Q: A glutamate sits on one of the target's helices, next to a histidine and just before a loop. The protein is an HTH LysR-type domain-containing protein from Bacillales, possibly a single domain of it, and the binder is a nanobody.

Target: MDLSDIHIFMSVVEHGSVSRAAEEMGYVQSNVTARIRALEQEVGHPLFHRHRRGMTLNAEGRKLLYYAERMSSAHE

Starting nanobody: EVQLVESGGGLVQTGGSLRLSCTASGSISSFFYMGWYRQVPGTQYELVAGIYRGGNINYEDSVKGRFTISRDNAKNTLYLQMNSLKPEDTGMYYCAGYSGREPGESWGQGTQVTVSS

Modelled complex:
């Protein structure tokens, strides 16, 4: 897990959708999907609830967000 | 820890309007997601409306076109404008969200909305 993975994760969290995050970052949507899935496999659990009304963080996703915010703030 | 306090609930007749406010003790711009949830006692919480920090908004289908979520970062306040209220909208309304500054969710104490027929 590196800073690129963290930035992609935070963009998905910020926008609530893979497609909006992909647009913002200039990536193909399938690439963002694949990287989120790889991140979930690396941490060993799902990070999102996916509902027809959108996607929000589960408890594990909120823990990762806490860590990600610390890492992102330190590199800015 | 950021504290969230809801206000603006009350008793209103069918067809009426209410505006809910949720005031934070800290900056709401740090929240990646904030939303309004409602519950009738003995049931699960239902997401009514939510707003992502990036500006995307989602609504429960039954409130689309009647309710509007908005936020004012300068006042650290989240709003829910509720128009054309129906008895089915009756419940306890909660403001909740998550930021990167705490590992969990922040939840308010709730404000009661009662819509009479």
């Amino acid at each position: 897990m590196d800073l690129s993975d963290i930035h992609i994760f935070m963009s998905v969290v910020e926008h609530g959708s893979v497609s909006r995050a992909a647009e913002e970052m200039g990536y193909v949507q399938s690439n963002v999907t694949a990287r989120i899935r790889a991140l979930e496999q690396e941490v060993g659990h799902p990070l999102f609830h996916r509902h027809r009304r959108g996607m929000t963080l589960n408890a594990e996703g909120r823990k990762l967000l806490y860590y990600a915010e610390r890492m992102s703030s330190a590199h800015e | 820890e950021v504290q969230l306090v809801e206000s603006g609930g009350g008793l209103v007749q069918t067809g009426g309007s209410l505006r809910l406010s949720c005031t934070a003790s800290g900056s709401i711009s740090s929240f990646f997601y904030m939303g309004w949830y409602r519950q009738v006692p003995g049931t699960q919480y239902e997401l009514v409306a939510g707003i992502y920090r990036g500006g995307n908004i989602n609504y429960e289908d039954s409130v689309k076109g009647r309710f509007t979520i908005s936020r004012d970062n300068a006042k650290n306040t989240l709003y829910l404008q509720m128009n054309s209220l129906k008895p089915e909208d009756t419940g306890m309304y909660y403001c909740a969200g998550y930021s990167g500054r705490e590992p969990g969710e922040s939840w308010g104490q709730g404000t009661q909305v009662t819509v009479s027929s």

How do the two meet?

A: Structures and outcomes alike are computed, so every verdict on binding is a prediction from a modelled interface. Numbering is sequential along each chain, with no antibody scheme. That glutamate is the target's Glu14, approached by the nanobody's CDR1 and CDR2, while CDR3 lies against the helix carrying target Arg62 and Leu65. Every swap is in the nanobody and is judged against the current lead, the best design so far.

Q: The first step puts isoleucine in place of Phe32, a CDR1 residue resting on the target's Met10, Val13, Glu14 and Leu65. What happens?

A: It is far inferior by the score, with no reliable pose. Isoleucine is hydrophobic too, but probably cannot span two helices as a flat ring does.

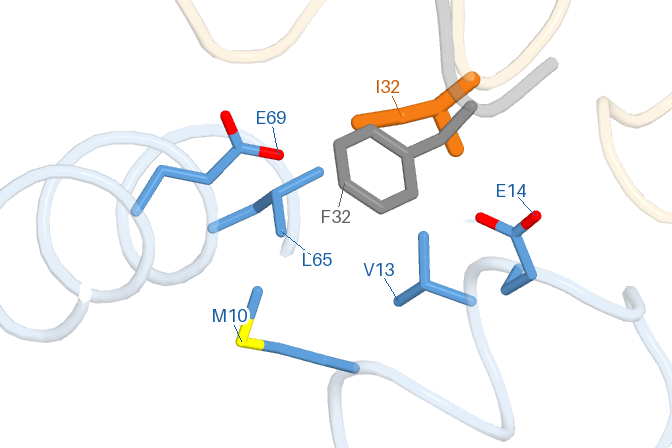
Isoleucine (orange) in place of Phe32 (gray), with target Met10, Val13, Glu14 and Leu65 (blue). Dashes in these pictures mark polar contacts in a single prediction; the text goes by what most predictions agree on, which may be fewer bonds.

Q: What about alanine in place of Gly54, in CDR2? The glycine makes a backbone-to-backbone hydrogen bond with target Glu14.

A: This is predicted to boost binding and becomes the current lead. The bond stays, alanine nestles against target Glu14 and His15, and the nanobody's Arg53 adds its own backbone bond to Glu14. The methyl group likely fills a small gap.

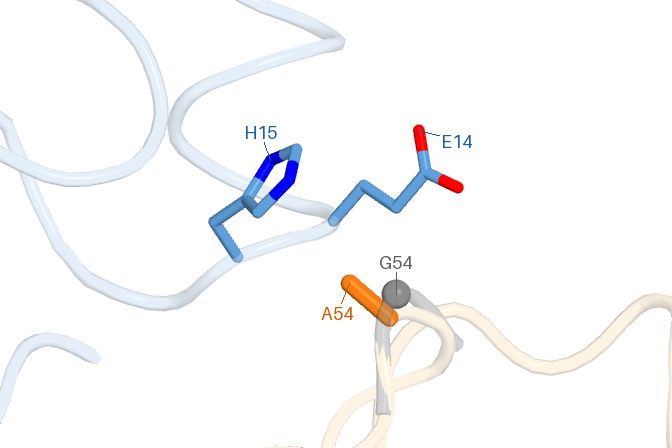
Alanine in place of Gly54, beside target Glu14 and His15.

Q: Next come tyrosine in place of Phe32, glutamate in place of Asn56 and serine in place of Arg101. Phe32 covers its two-helix patch, while Asn56 in CDR2 only grazes target His15, and Arg101 in CDR3 grazes target Tyr66.

A: The trio is superior by the score and is carried forward. Tyr32 gives up target Met10 but hydrogen-bonds to Glu69, Glu56 forms a salt bridge with target Arg20, and Ser101 makes only faint contact. The backbone of nanobody Gly100 bonds to target Arg70, while nanobody Arg53 loses its new backbone bond. The added polar pairings plausibly help, though no swap can be credited alone.

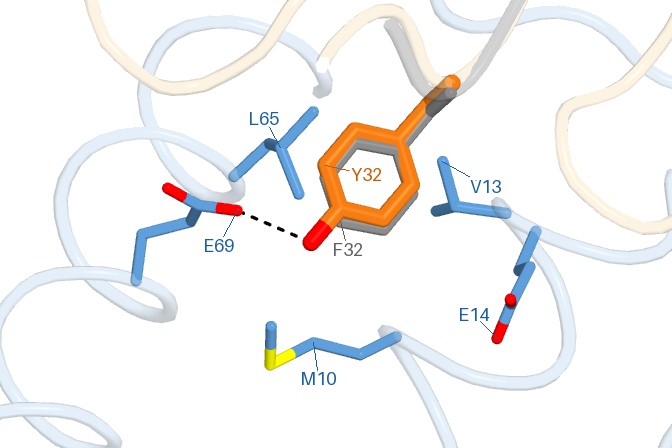
Tyrosine in place of Phe32, with target Val13, Glu14, Leu65 and Glu69.

Q: And phenylalanine in place of Tyr52, leucine in place of Gly100 and arginine in place of Pro103? Tyr52, in CDR2, lies on target His15, Gly16, Met55 and Thr56 and bonds to Met55's backbone. In CDR3, Gly100 has its bond to target Arg70, and Pro103 meets target Lys63 and Tyr66.

A: Predicted binding diminishes sharply, and no dependable pose emerges. The missing hydroxyl, a bulkier loop or a positive charge near target Lys63 could each be responsible.

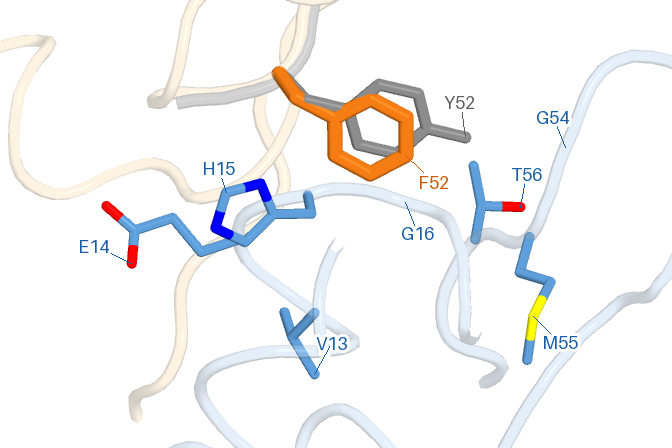
Phenylalanine in place of Tyr52, overlaid on the earlier pose near target His15, Gly16, Met55 and Thr56.

Q: How does tyrosine in place of Gly104 fare? That CDR3 glycine just brushes target Arg62.

A: By the score it is greatly inferior, and the placement is uncertain. So faint a contact explains little; perhaps the ring crowds the loop.

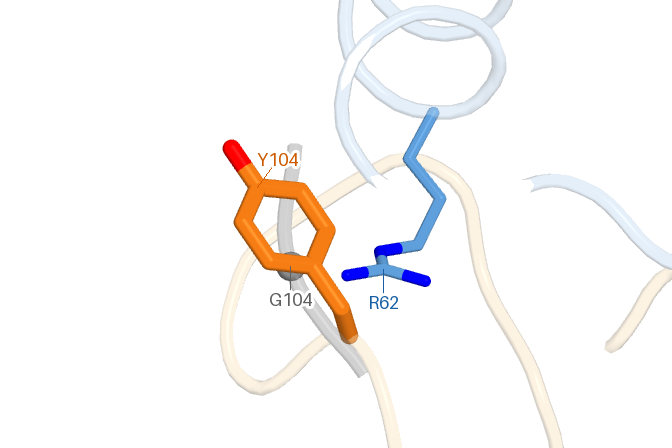
Tyrosine in place of Gly104, near target Arg62.

Q: Now take arginine in place of Tyr32, phenylalanine in place of Tyr33 and glycine in place of Asn58. Tyr32 bonds to target Glu69, its CDR1 neighbour rests on target Thr56, and Asn58 in CDR2 bonds to the backbone of target Arg53.

A: The set is predicted to diminish binding greatly, leaving no trustworthy pose. Losing the ring at 32 is a plausible cause, given the isoleucine result, but the other swaps may contribute.

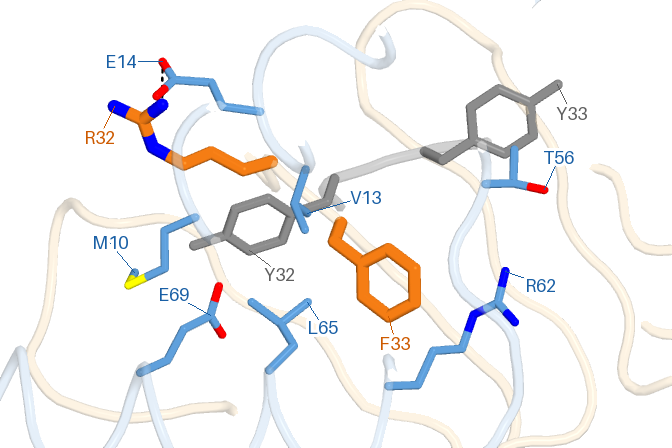
Arginine in place of Tyr32 and phenylalanine in place of Tyr33, with target Glu14, Thr56, Leu65 and Glu69.

Q: What of tyrosine in place of Ala54, which touches target Glu14 and His15 and bonds to Glu14's backbone?

A: It scores as far inferior. Tyrosine still touches both residues, but the backbone bond is gone. A ring probably holds the two backbones apart where a methyl group fits.

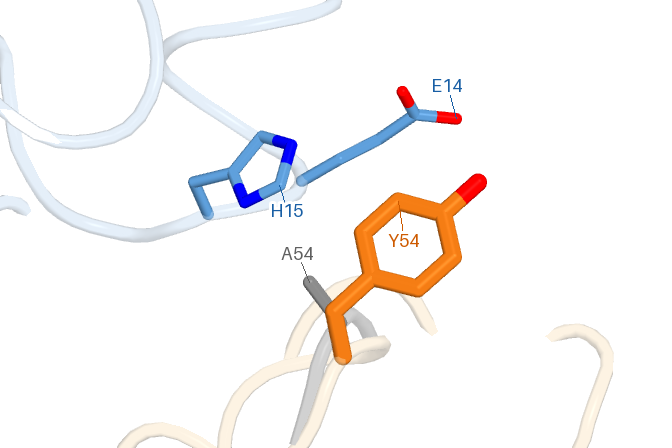
Tyrosine in place of Ala54, beside target Glu14 and His15.

Q: And glutamate in place of Tyr33, the ring on target Thr56?

A: A steep drop in binding is predicted, with no settled pose. A charged carboxylate is likely a poor substitute for an aromatic surface against this strand.

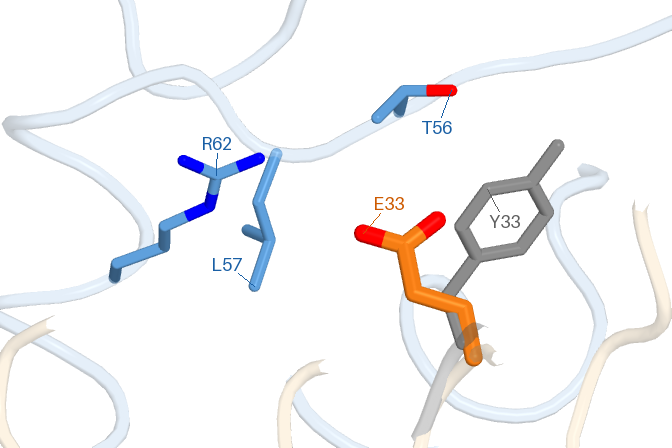
Glutamate in place of Tyr33, with target Thr56, Leu57 and Arg62.

Q: The next step has lysine in place of Arg53, alanine in place of Tyr98 and valine in place of Pro103. The nanobody's Arg53 leans on target Glu14, and Pro103 on target Lys63 and Tyr66. Tyr98, in CDR3, lies against target Leu57, Arg62 and Leu65 and bonds to Leu57's backbone.

A: The result is much inferior by the score, and the nanobody shifts. Lys53 has no steady partner, Ala98 meets target Pro46, and Val103 lands on target Ile36, Arg37 and Met55. Nanobody Tyr32, Tyr33 and Tyr52 each lose a contact, suggesting that the original arrangement has lost its support.

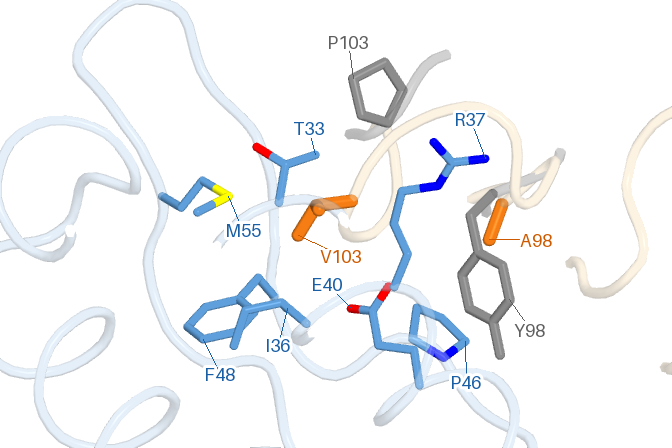
Valine in place of Pro103 and alanine in place of Tyr98, with the old binder overlaid on the new pose near target Ile36, Arg37, Pro46 and Met55.

Q: Suppose phenylalanine goes in place of Tyr33, glycine in place of Ala54 and alanine in place of Gly104. The old residues touch target Thr56, the Glu14 and His15 pair, and, faintly, Arg62, respectively.

A: Together they are predicted to diminish binding heavily. Phe33 keeps target Thr56 and Ala104 meets target Arg62, but position 54 retains only its backbone bond. Nanobody Arg53 and Pro103 lose their packing, while Glu56 and Glu102 gain some. Removing the methyl at 54 probably accounts for part of the decline.

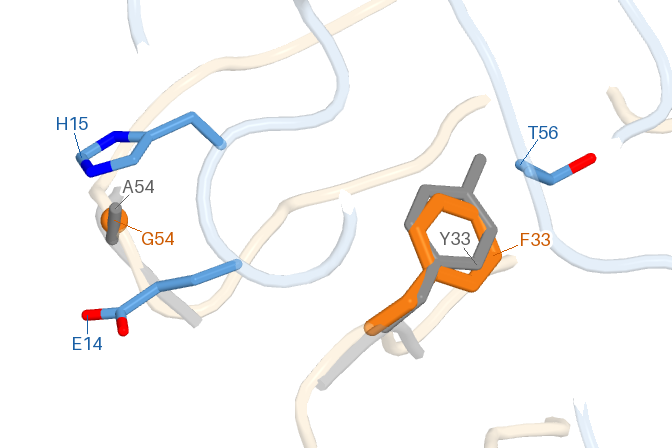
Glycine in place of Ala54 and phenylalanine in place of Tyr33, with target Glu14, His15 and Thr56.

Q: What about proline in place of Tyr52, isoleucine in place of Tyr59 and isoleucine in place of Ser101? Tyr52 bonds to target Met55, Tyr59 in CDR2 skims target Arg53, and Ser101 skims target Tyr66, Glu69 and Arg70.

A: This is far inferior by the score and yields no credible pose. Proline removes the most extensive contacts of the three and constrains the backbone, making it the likeliest cause, though it is not tested alone.

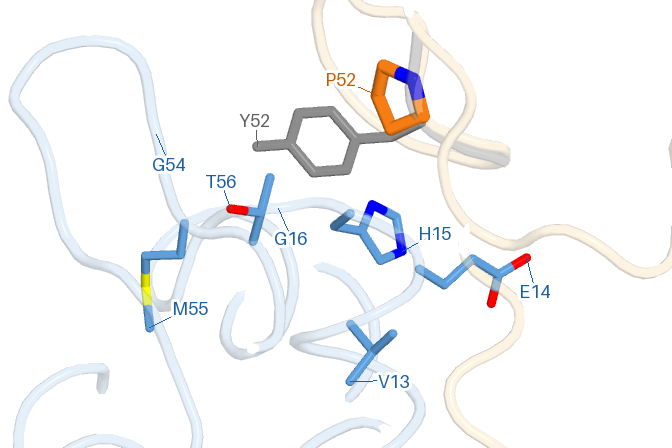
Proline in place of Tyr52, overlaid on the earlier pose near target His15, Gly16, Met55 and Thr56.

Q: Then come phenylalanine in place of Tyr32, glycine in place of Ala54 and asparagine in place of Glu56. The present residues bond to target Glu69, Glu14 and Arg20, respectively.

A: Restoring these starting residues is predicted to diminish binding. Phe32 regains target Met10 but cannot bond to Glu69, and Gly54 keeps only its backbone bond. Asn56 bonds to target His15's backbone and touches Arg20 without a salt bridge. The lost interactions apparently outweigh those recovered.

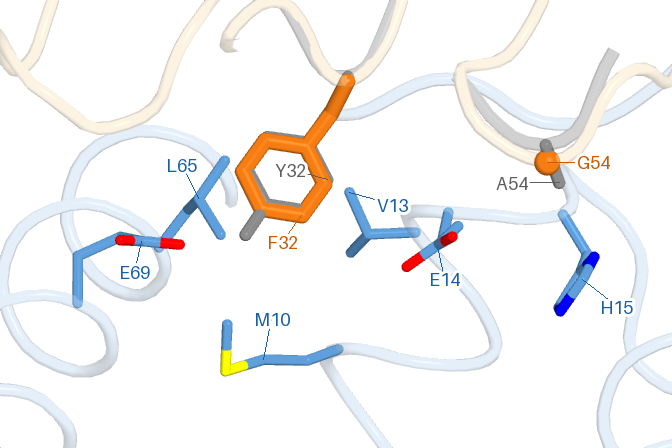
Phenylalanine in place of Tyr32 and glycine in place of Ala54, with target Met10, Glu14, His15 and Glu69.

Q: How about histidine in place of Tyr52, glutamate in place of Ser99 and methionine in place of Pro103? Tyr52 reaches target Met55, Ser99 in CDR3 grazes target Leu65, and Pro103 sits on target Lys63 and Tyr66.

A: The score rates it greatly inferior, and no pose is convincing. Histidine may be too short to reach the target's backbone, or CDR3 may lose its shape without proline; the effects cannot be separated.

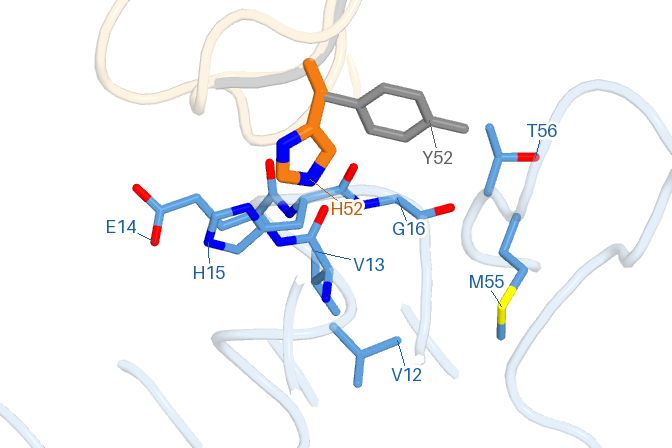
Histidine in place of Tyr52, overlaid on the earlier pose near target His15, Gly16, Met55 and Thr56.

Q: And tryptophan in place of Asn58, which bonds to the backbone of target Arg53?

A: Binding is predicted to diminish markedly, with the pose unresolved. The large indole probably cannot fit where a small amide meets this target loop.

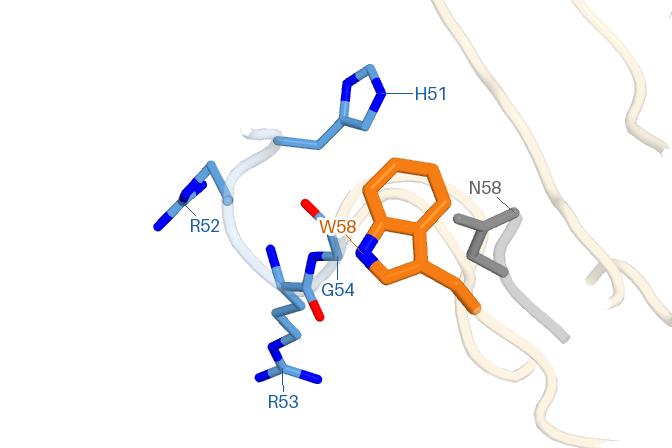
Tryptophan in place of Asn58, near target His51, Arg52, Arg53 and Gly54.

Q: What does alanine in place of Tyr98 do alone? The tyrosine touches target Leu57, Arg62 and Leu65.

A: It is far inferior by the score, without a reliable pose. Alanine can neither fill that space nor reach Leu57's backbone, so Tyr98 looks like an anchor. This swap may also explain much of the earlier shift.

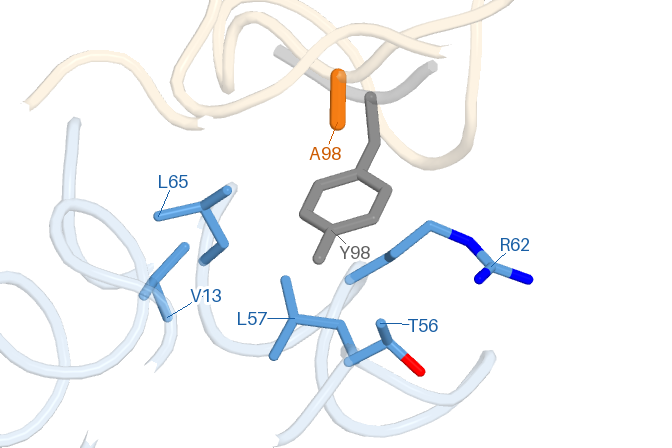
Alanine in place of Tyr98, with target Leu57, Arg62 and Leu65.

Q: Next is phenylalanine in place of Tyr33, with glutamate in place of Gly104. One rests on target Thr56, and the other brushes target Arg62.

A: The pair is predicted to boost binding and becomes the current lead. Phe33 stays on Thr56, Glu104 hardly touches Arg62, and nanobody Pro103 gains a backbone bond to Arg62. A negative charge near that arginine may help, but neither swap is isolated. Phe33 is evidently tolerated, so the earlier losses involving it probably depend on the accompanying swaps.

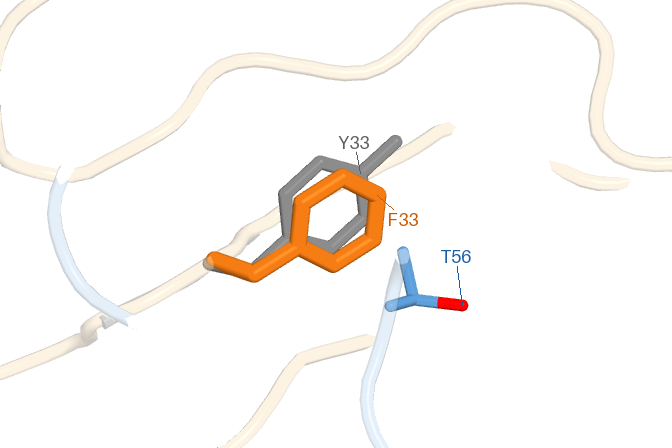
Phenylalanine in place of Tyr33, beside target Thr56.

Q: What about asparagine in place of Ser30 and threonine in place of Ser99? Ser30, in CDR1, has no steady partner, and Ser99 now grazes target Glu69.

A: By the score, this is much inferior. Neither position changes its contacts, though nanobody Tyr32 trades target Glu14 for Met10, and Glu56 picks up target His15. These small differences do not explain so large a drop.

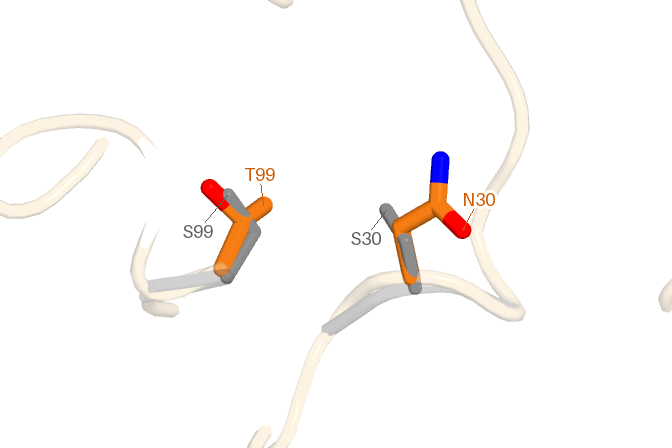
Threonine in place of Ser99 and asparagine in place of Ser30, with no target residue close enough to draw.

Q: Consider leucine in place of Tyr32, valine in place of Ala54 and asparagine in place of Ser101. Tyr32 spans target Val13, Glu14, Leu65 and Glu69, Ala54 meets target Glu14 and His15, and Ser101 skims target Tyr66.

A: A large loss of binding is predicted, with no firm pose. That fits a need for a ring at 32 and little bulk at 54, without showing which matters here.

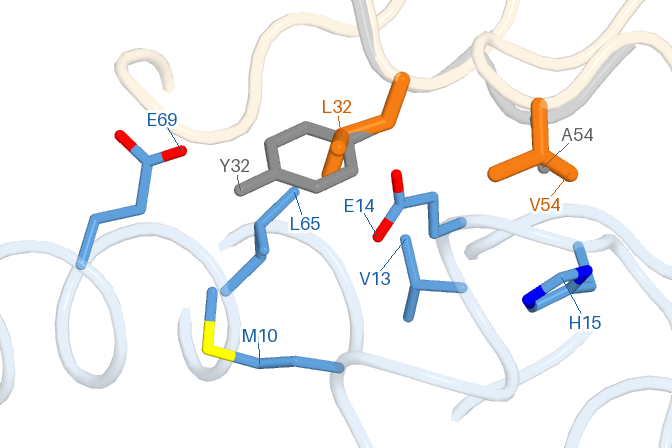
Leucine in place of Tyr32 and valine in place of Ala54, overlaid on the earlier pose near target Glu14, His15, Leu65 and Glu69.

Q: And arginine in place of Gly100, which now lightly touches target Leu65, Tyr66 and Glu69?

A: It is inferior by the score, even though it forms a salt bridge with Glu69. Nanobody Glu56 and Tyr98 also gain packing, so the contacts do not explain the outcome. The loop may simply prefer glycine's flexibility.

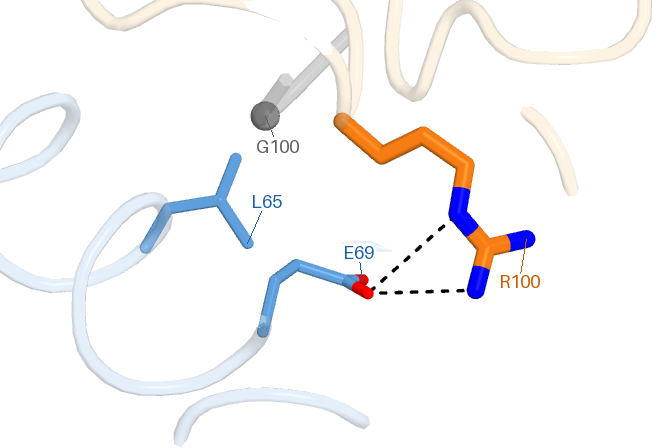
Arginine in place of Gly100, near target Leu65 and Glu69.

Q: Which design is best overall?

A: The one carrying Tyr32, Phe33, Ala54, Glu56, Ser101 and Glu104. It is far superior to the start by the score, and its interface is predicted with confidence.

Final nanobody: EVQLVESGGGLVQTGGSLRLSCTASGSISSFYFMGWYRQVPGTQYELVAGIYRAGEINYEDSVKGRFTISRDNAKNTLYLQMNSLKPEDTGMYYCAGYSGSEPEESWGQGTQVTVSS

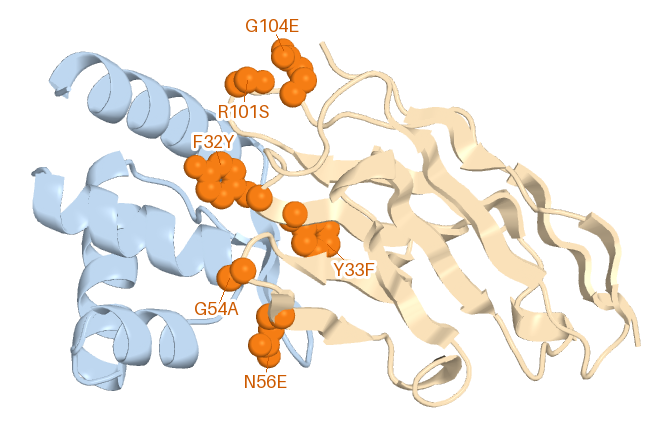
The final complex, with the target pale blue, the binder pale orange and side chains that differ from the start as orange spheres.

Q: What does this target want from a binder?

A: The predictions favor aromatic rings at the centre: tyrosine at 32 between the target's helices and bonded to Glu69, phenylalanine or tyrosine at 33 on target Thr56, and Tyr98 bonded to target Leu57's backbone. Tyr52 against target Met55 and Pro103 against target Lys63 and Tyr66 also seem worth keeping, though they are only changed alongside other residues.

At 54, the predictions favor alanine, which adds packing while preserving the backbone bond to target Glu14. Around the edge, they favor a small polar Asn58 and acidic partners for the target's arginines. In the final model, nanobody Glu56 pairs with target Arg20, framework Asp61 with target Arg52 and Arg53, and Glu105 with target Arg62, although these salt bridges are not tested individually.

The predictions argue against non-aromatic residues at 32, 33 and 98, large rings at 54, 58 and 104, and arginine at 100, where even a new salt bridge comes with weaker predicted binding.